# Side-chain substitutions in a minibinder against an Hsp20/alpha crystallin family protein

The binder covered a largely β-strand surface of an Hsp20/alpha crystallin family protein from a Verrucomicrobiota bacterium. The second helix of this 72-residue minibinder lay across the strands, and its C-terminal tail ran along their edge. The structures and effects described here are model-based predictions, and none has been tested by experiment.

Target sequence: MNESQHSIKKTSAGNMDVATGSSWEPCSDVYVSENKMVINIELAGIRREDLEIAIDGHQLVVSGERPDCGRPVGCSFLVMEIRYGHFCCTFQLPEDYDLGEAVAAYQNGFLKIEVPQVSQSNTKRQILPVAEEK

Starting binder sequence: NIMEKIIKILREAVKTMSPFEAFMLKIALRPILSEMSKQPKSEENKKYKKELEVIYEKAKEKAKEMKLFKIQ

Here is the predicted structure of the unmutated complex.
């Protein structure tokens, strides 16, 4: 058993070749509970239809845009910490998690993605052989 | 000239890249195109923006071959 198989790696699109710099990375928590990995991403102020989630192998990519609804002309910021505009983050999951069976929900400004662990005992053979055979 | 080289490379790459790579290119280009729309004075900027938009649309089309999540 390799420690690298228990690690998840998070990166932003800003680390990609194009190096645009306008993309921000949302804050997230990742934890494992009851044979699933849960990725919880803070994405308040984003419409569900503006969220995109893609999978490739063991990579999970979350992207979208937090609209900057504008501010009064001539305003002066005293504190400015909220990130707006295009965002992206990428997660590299260990091989023992099945991204193909992942589910995602966006509620209360949080995007929660649950990724089940690949089951070695509850294989699809018991269920799928009925469907796959005929 | 450097921008022209980059665009030529991307135009060729989008023809052969995987659907996932096309998805990644698409999301990388969105902020670039958005920024270029805010600063559009030169004819070169307008030309490069149009060329990048073509690449963006091709990447978007190629990315359709990839599975995307349904968000509840």
């Amino acid at each position: 058993m390799n420690e690298s198989q228990h690690s998840i790696k998070k990166t932003s699109a800003g680390n990609m070749d194009v190096a645009t710099g306008s993309s921000w990375e949302p804050c997230s928590d990742v934890y494992v509970s009851e044979n699933k990995m849960v990725i919880n991403i803070e994405l308040a102020g984003i419409r569900r239809e503006d969220l995109e989630i893609a999978i490739d192998g063991h990579q999970l990519v979350v992207s979208g845009e937090r609209p900057d609804c504008g501010r009064p002309v001539g305003c002066s910021f005293l504190v400015m910490e909220i990130r707006y505009g295009h965002f992206c983050c990428t997660f590299q999951l260990p091989e023992d998690y099945d991204l193909g069976e992942a589910v995602a929900a966006y509620q209360n400004g949080f995007l929660k993605i649950e990724v089940p662990q690949v089951s070695q005992s509850n294989t699809k053979r018991q269920i799928l052989p009925v469907a796959e055979e005929k | 000239n450097i921008m022209e080289k980059i665009i030529k490379i991307l135009r060729e790459a989008v023809k052969t890249m995987s659907p996932f790579e096309a998805f990644m290119l698409k999301i990388a280009l969105r902020p670039i195109l958005s920024e270029m729309s805010k600063q559009p004075k030169s004819e070169e900027n307008k030309k490069y923006k149009k060329e990048l938009e073509v690449i963006y649309e091709k990447a978007k089309e190629k990315a359709k071959e990839m599975k995307l999540f349904k968000i509840q």

At the start, binder F20, F23 and M24 gathered around target V61, while I27, R30 and P31 continued toward target S63 and H86. In the tail, F69 paired its backbone with target I53, and I71 lay among target R48, L51, I53 and A105. Each variant was made from the best design so far and compared with it. Residues belong to the binder unless marked as the target's.

(1) I6M/L10F/L68R/F69I greatly improved predicted binding and was carried forward. R68 kept leucine's contact with target A54 and added a salt bridge to target E52. I69 retained the backbone hydrogen bond to target I53 and most of phenylalanine's nonpolar contacts, while M6 and, faintly, F10 reached target V18. Elsewhere, K67 gained a backbone hydrogen bond to target I55, and Q72 lost one to target Y106. Better anchoring of the tail was a plausible cause, although no substitution was isolated.

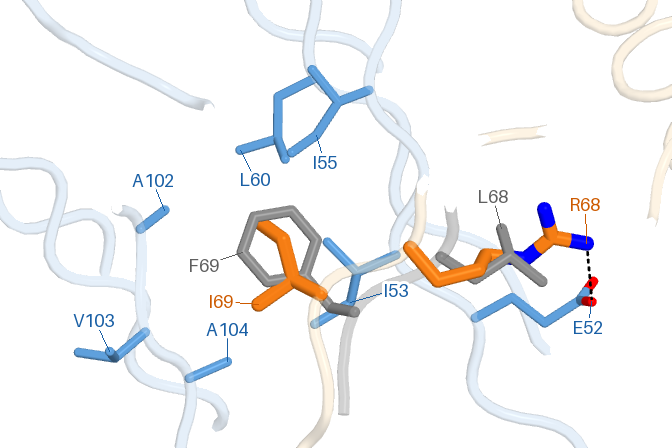
F69I and L68R near target E52, I53 and I55, with old side chains in gray, new ones in orange and target residues in blue. Only one of the repeated predictions is pictured each time, with dashes for its possible hydrogen bonds; the discussion ignores those that don't recur across predictions.

(2) Predicted affinity rose with F20H/A28Y/R30A, which became the best design so far. In helix 2, H20 gave up contact with target V61 but hydrogen-bonded to target D56. Y28 left target M16 and only grazed target A19 and T20, and A30 lost the salt bridge to target E65. M66 and K67 gained contact with target I55. This mixed exchange did not clearly explain the gain.

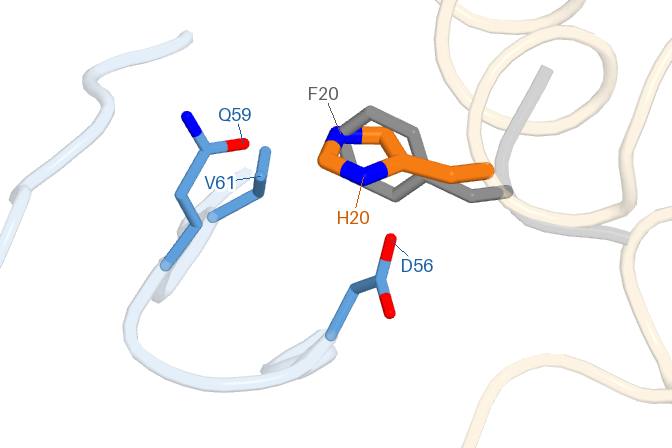
F20H with target D56, Q59 and V61.

(3) F23Y/I32L/R68K/I71S was predicted to be strongly deleterious and was discarded. No reliable complex was obtained, so only the old contacts offered clues. I71 had occupied a mostly hydrophobic site lined by target L51, I53, Y106 and L111, which a small, polar serine would probably fill poorly. The other substitutions could also have contributed.

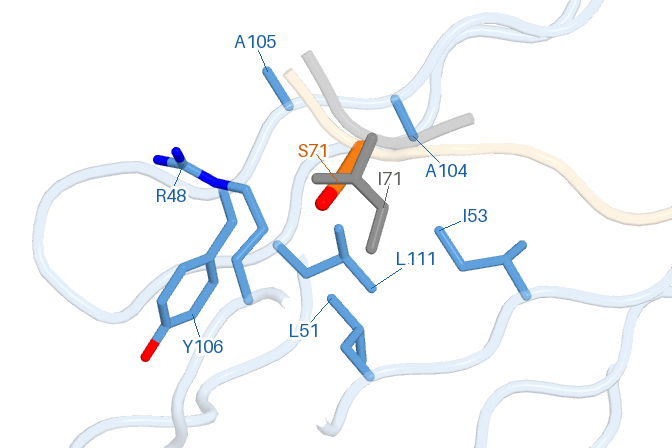
I71S with target L51, I53, Y106 and L111.

(4) I9R/Y28K/E44Q left predicted binding essentially unchanged and was not retained. Positions 9 and 44, in helices 1 and 3, made no lasting target contact before or after. K28 rested against target M16 in place of tyrosine's marginal contacts, suggesting a tolerant position.

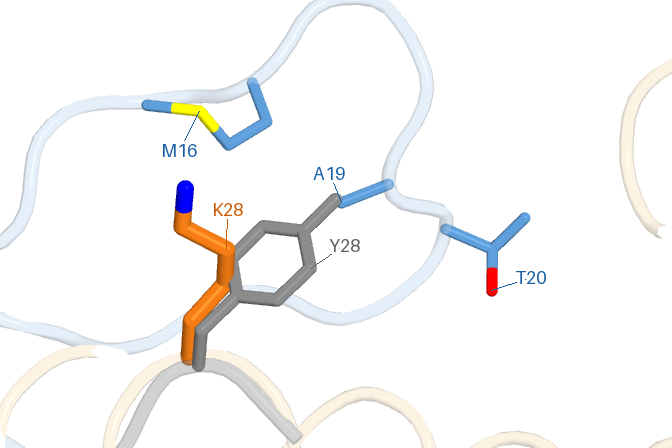
Y28K with target M16, A19 and T20.

(5) With P31F/S34M/I71V, predicted affinity fell sharply, and the variant was dropped. Proline had sat against target H86, whereas the bulkier F31 met target M16 and T20 instead. M34 exchanged a faint contact with target H86 for one with target E65, and the shorter V71 no longer reached target L111. Either the helix or the tail could have been responsible.

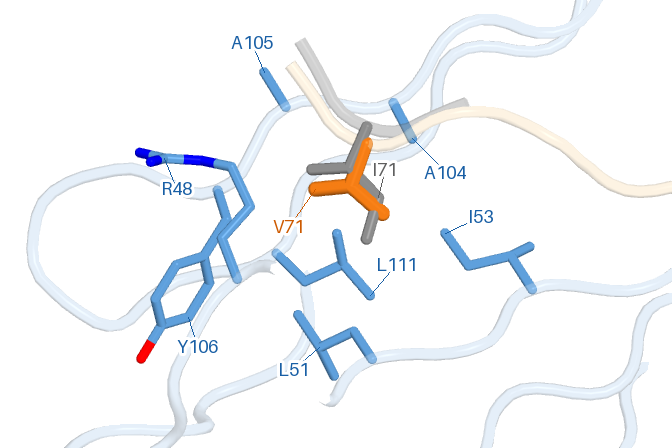
I71V with target L51, I53 and L111.

(6) F23R/I27V/R68Y gave much lower predicted affinity and was set aside. R23 formed a salt bridge with target E52 and hydrogen bonds to target S63 and the backbone of target V61. However, Y68 could not keep the tail's salt bridge, and V27 lost target S63. The new polar bonds may not have repaid the cost of placing a charge on the nonpolar patch at target A54 and V61.

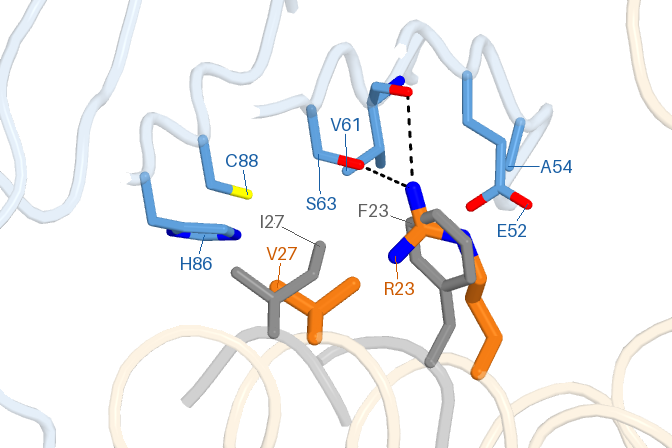
F23R and I27V with target E52, A54, V61, S63 and C88.

(7) Predicted binding was improved by H20F/A30K/M66S, and this variant was carried forward. The restored F20 traded the hydrogen bond to target D56 for broad packing across target A54, I55, D56, Q59 and V61. K30 still touched target H86, S66 largely withdrew from the surface, and I69 gained target A104. The wider aromatic contact may have helped, suggesting that variant 2 owed its gain to substitutions other than F20H.

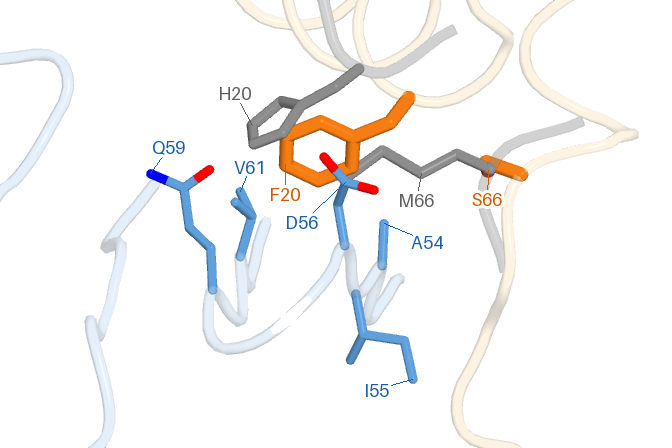
H20F and M66S with target A54, I55, D56 and V61.

(8) F20Q/I71F/Q72Y was expected to hurt binding severely and was discarded. The binder could not be placed with confidence. Glutamine removed the aromatic ring at position 20, and phenylalanine may have been too large for the site around I71. Q72 had hydrogen-bonded through backbone atoms, so the role of its side chain was unclear.

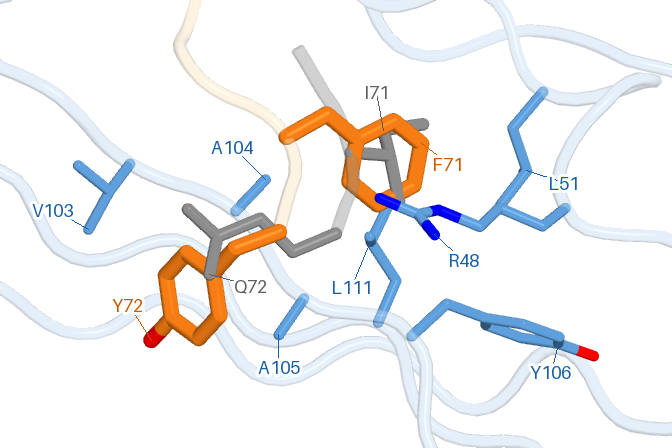
I71F and Q72Y with target R48, L51, A104 and Y106.

(9) For M24Y/Y28N/K30Q/P31A, predicted binding was greatly reduced, and the variant was not kept. Y24 held target V61 and added contact with target A13 and a hydrogen bond to target T90, while N28 and Q30 preserved the old contacts. A31 only brushed target H86. Hydrogen bonds from S34 to target H86 and from Q72 to target R48 disappeared, hinting that the helix and tail had shifted.

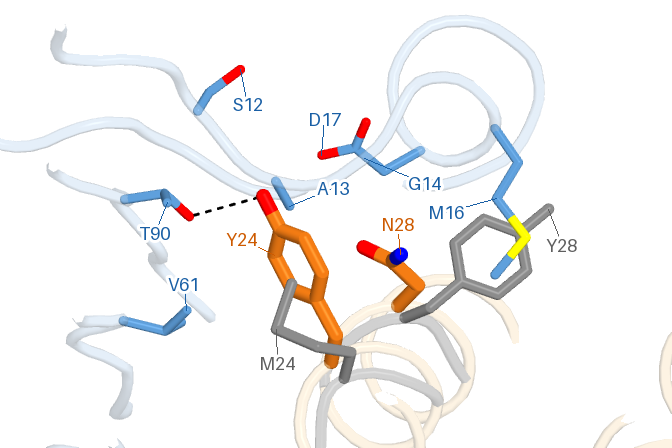
M24Y and Y28N with target A13, M16, V61 and T90.

(10) I27V/Y28K/I71V was predicted to be neutral and was not adopted. V27 kept target S63 and also touched target C88, K28 moved off target M16, and V71 preserved isoleucine's contacts. Valine thus appeared acceptable at 27 and 71, pointing to the accompanying substitutions as the likelier causes in variants 5 and 6.

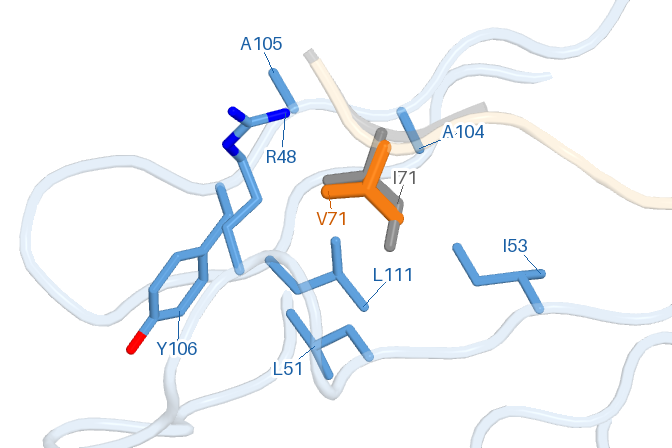
I71V with target R48, L51, I53 and L111.

(11) Predicted affinity dropped steeply with I32N/S66F/K67L, which was discarded. Modelling gave no dependable arrangement of the complex. I32 had lain against target T20, and K67 had paired its backbone with target I55. Bulky hydrophobic residues at the start of the tail might have disturbed that pairing, but the cause remained unresolved.

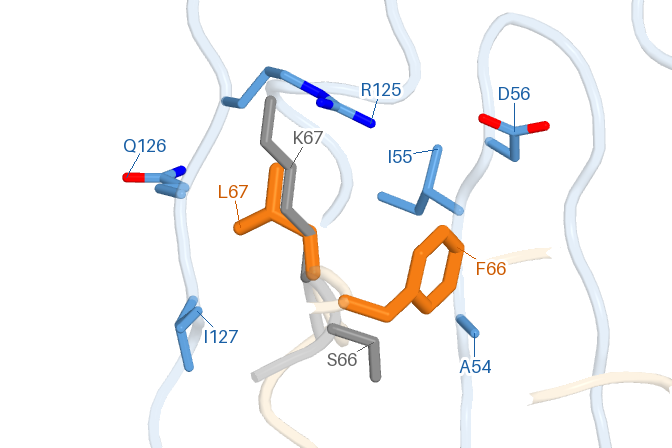
K67L and S66F with target A54, I55 and D56.

(12) I27M/S66A/R68H lowered predicted affinity and was not retained. M27 extended its reach to target V61 and C88, and A66 lost an already faint contact. H68, shorter than arginine and mostly uncharged, made no salt bridge to target E52, which seemed the likeliest cost.

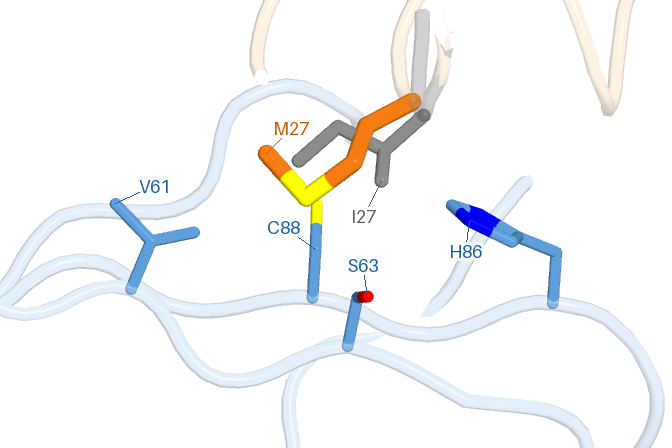
I27M with target V61, S63 and C88.

(13) S34L/R68H/Q72W was predicted to be deleterious and was dropped. H68 again lacked the salt bridge, and L34 lost serine's hydrogen bond to target H86. W72 kept the backbone pairing with target A104 and Y106 but not the bond to target R48. Any of these polar losses could have mattered.

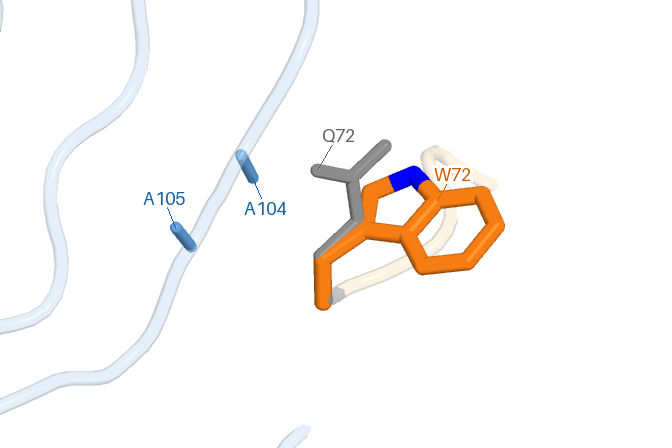
Q72W with target A104 and A105.

(14) With F20I/P31G/K70V, predicted binding was much reduced, and the variant was set aside. I20 no longer reached target Q59, and G31 scarcely met target H86, while position 70 stayed marginal. The hydrogen bonds from S34 to target H86 and from Q72 to target R48 were also lost. Smaller residues at 20 and 31 may have loosened the helix, and glycine would add flexibility.

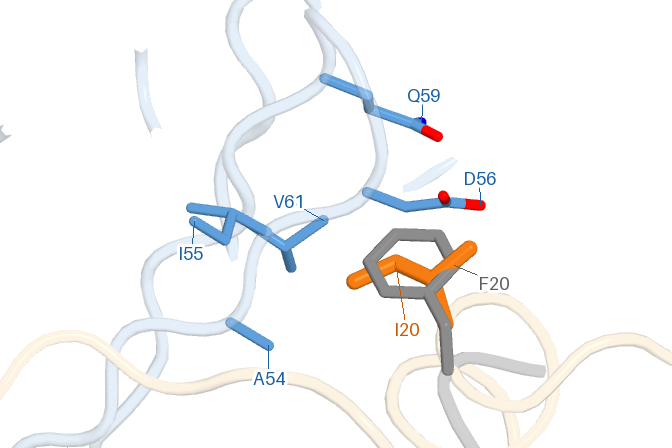
F20I with target A54, I55, Q59 and V61.

(15) K30D/S42T/I71V had no appreciable effect on predicted affinity and was not adopted. D30 still lay against target H86 despite the reversed charge, and the loop residue T42 stayed clear of the target. V71 lost only target A105, again suggesting that the site accepted valine.

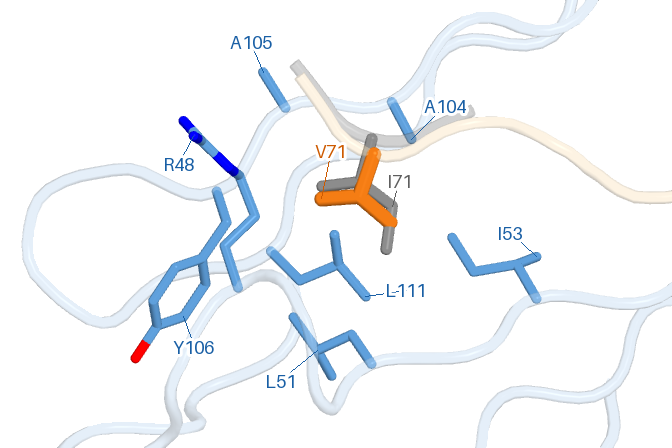
I71V with target I53, A105 and L111.

(16) F20N/R68N/Q72E was expected to hurt binding markedly and was discarded. No trustworthy binding mode emerged. The substitutions removed both the ring at 20 and the positive partner of target E52, and either loss might have undermined the interface.

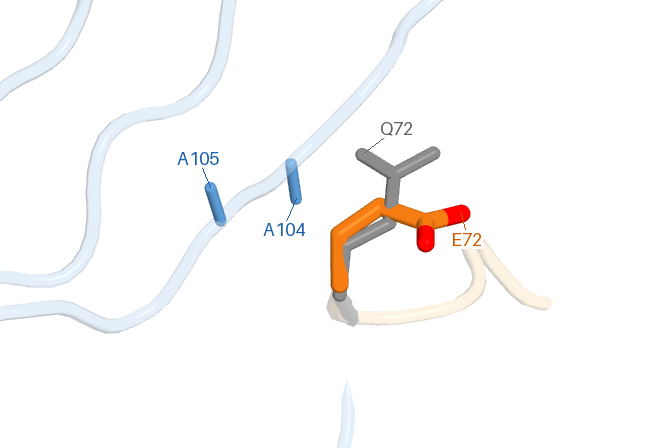
Q72E with target A104 and A105.

(17) Predicted affinity was far lower for F20I/S66N/I71V, which was not kept. I20 lost target I55 and Q59, N66 settled against target A54, and the hydrogen bond from S34 to target H86 vanished. V71 kept its contacts and had been tolerated before, so suspicion fell on F20I, shared with variant 14, although S66N could not be excluded.

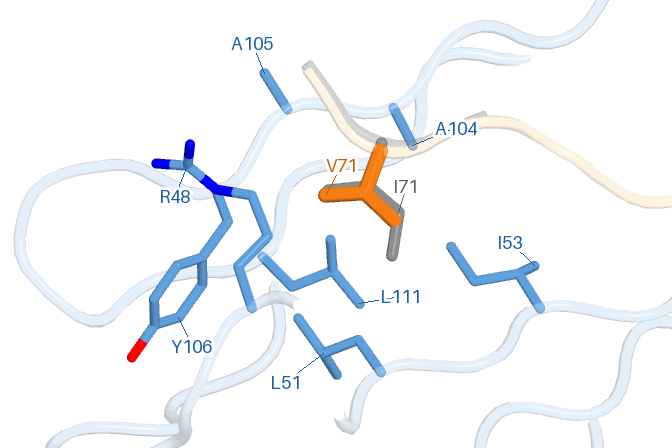
I71V with target L51, I53, Y106 and L111.

Variant 7 was the best design overall, with a confidently modelled interface and much higher predicted affinity than the start. Its net substitutions were I6M/L10F/A28Y/R30K/M66S/L68R/F69I.

Final binder sequence: NIMEKMIKIFREAVKTMSPFEAFMLKIYLKPILSEMSKQPKSEENKKYKKELEVIYEKAKEKAKESKRIKIQ

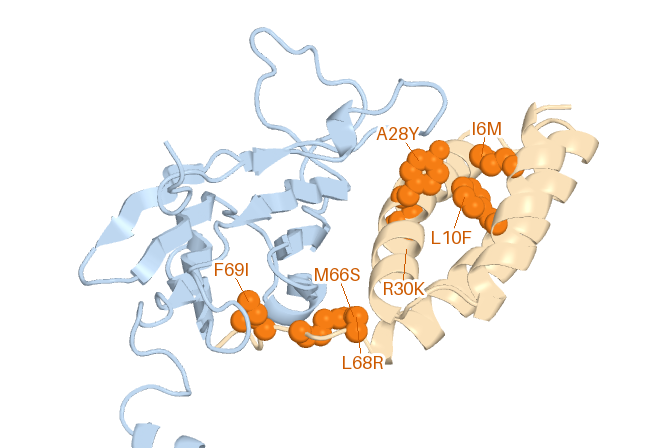
The whole final complex, with the target in pale blue, the binder in pale orange and side chains that differ from the start as orange spheres.

Because substitutions came in groups, preferences at single positions remained inferences. In the tail, the predictions favored backbone pairing from residues 67, 69 and 72 to target I55, I53, A104 and Y106. They also favored arginine at 68 opposite target E52, a hydrophobic residue such as isoleucine at 69, and isoleucine or valine at 71. In the helix, they favored phenylalanine at 20 and 23 over target A54 and V61, although histidine was tolerated at 20, with proline at 31 and serine at 34 beside target H86. Positions 28 and 30 accepted varied side chains. The predictions weighed against replacing R68 or P31, against isoleucine or amide side chains at 20, and against serine or phenylalanine at 71.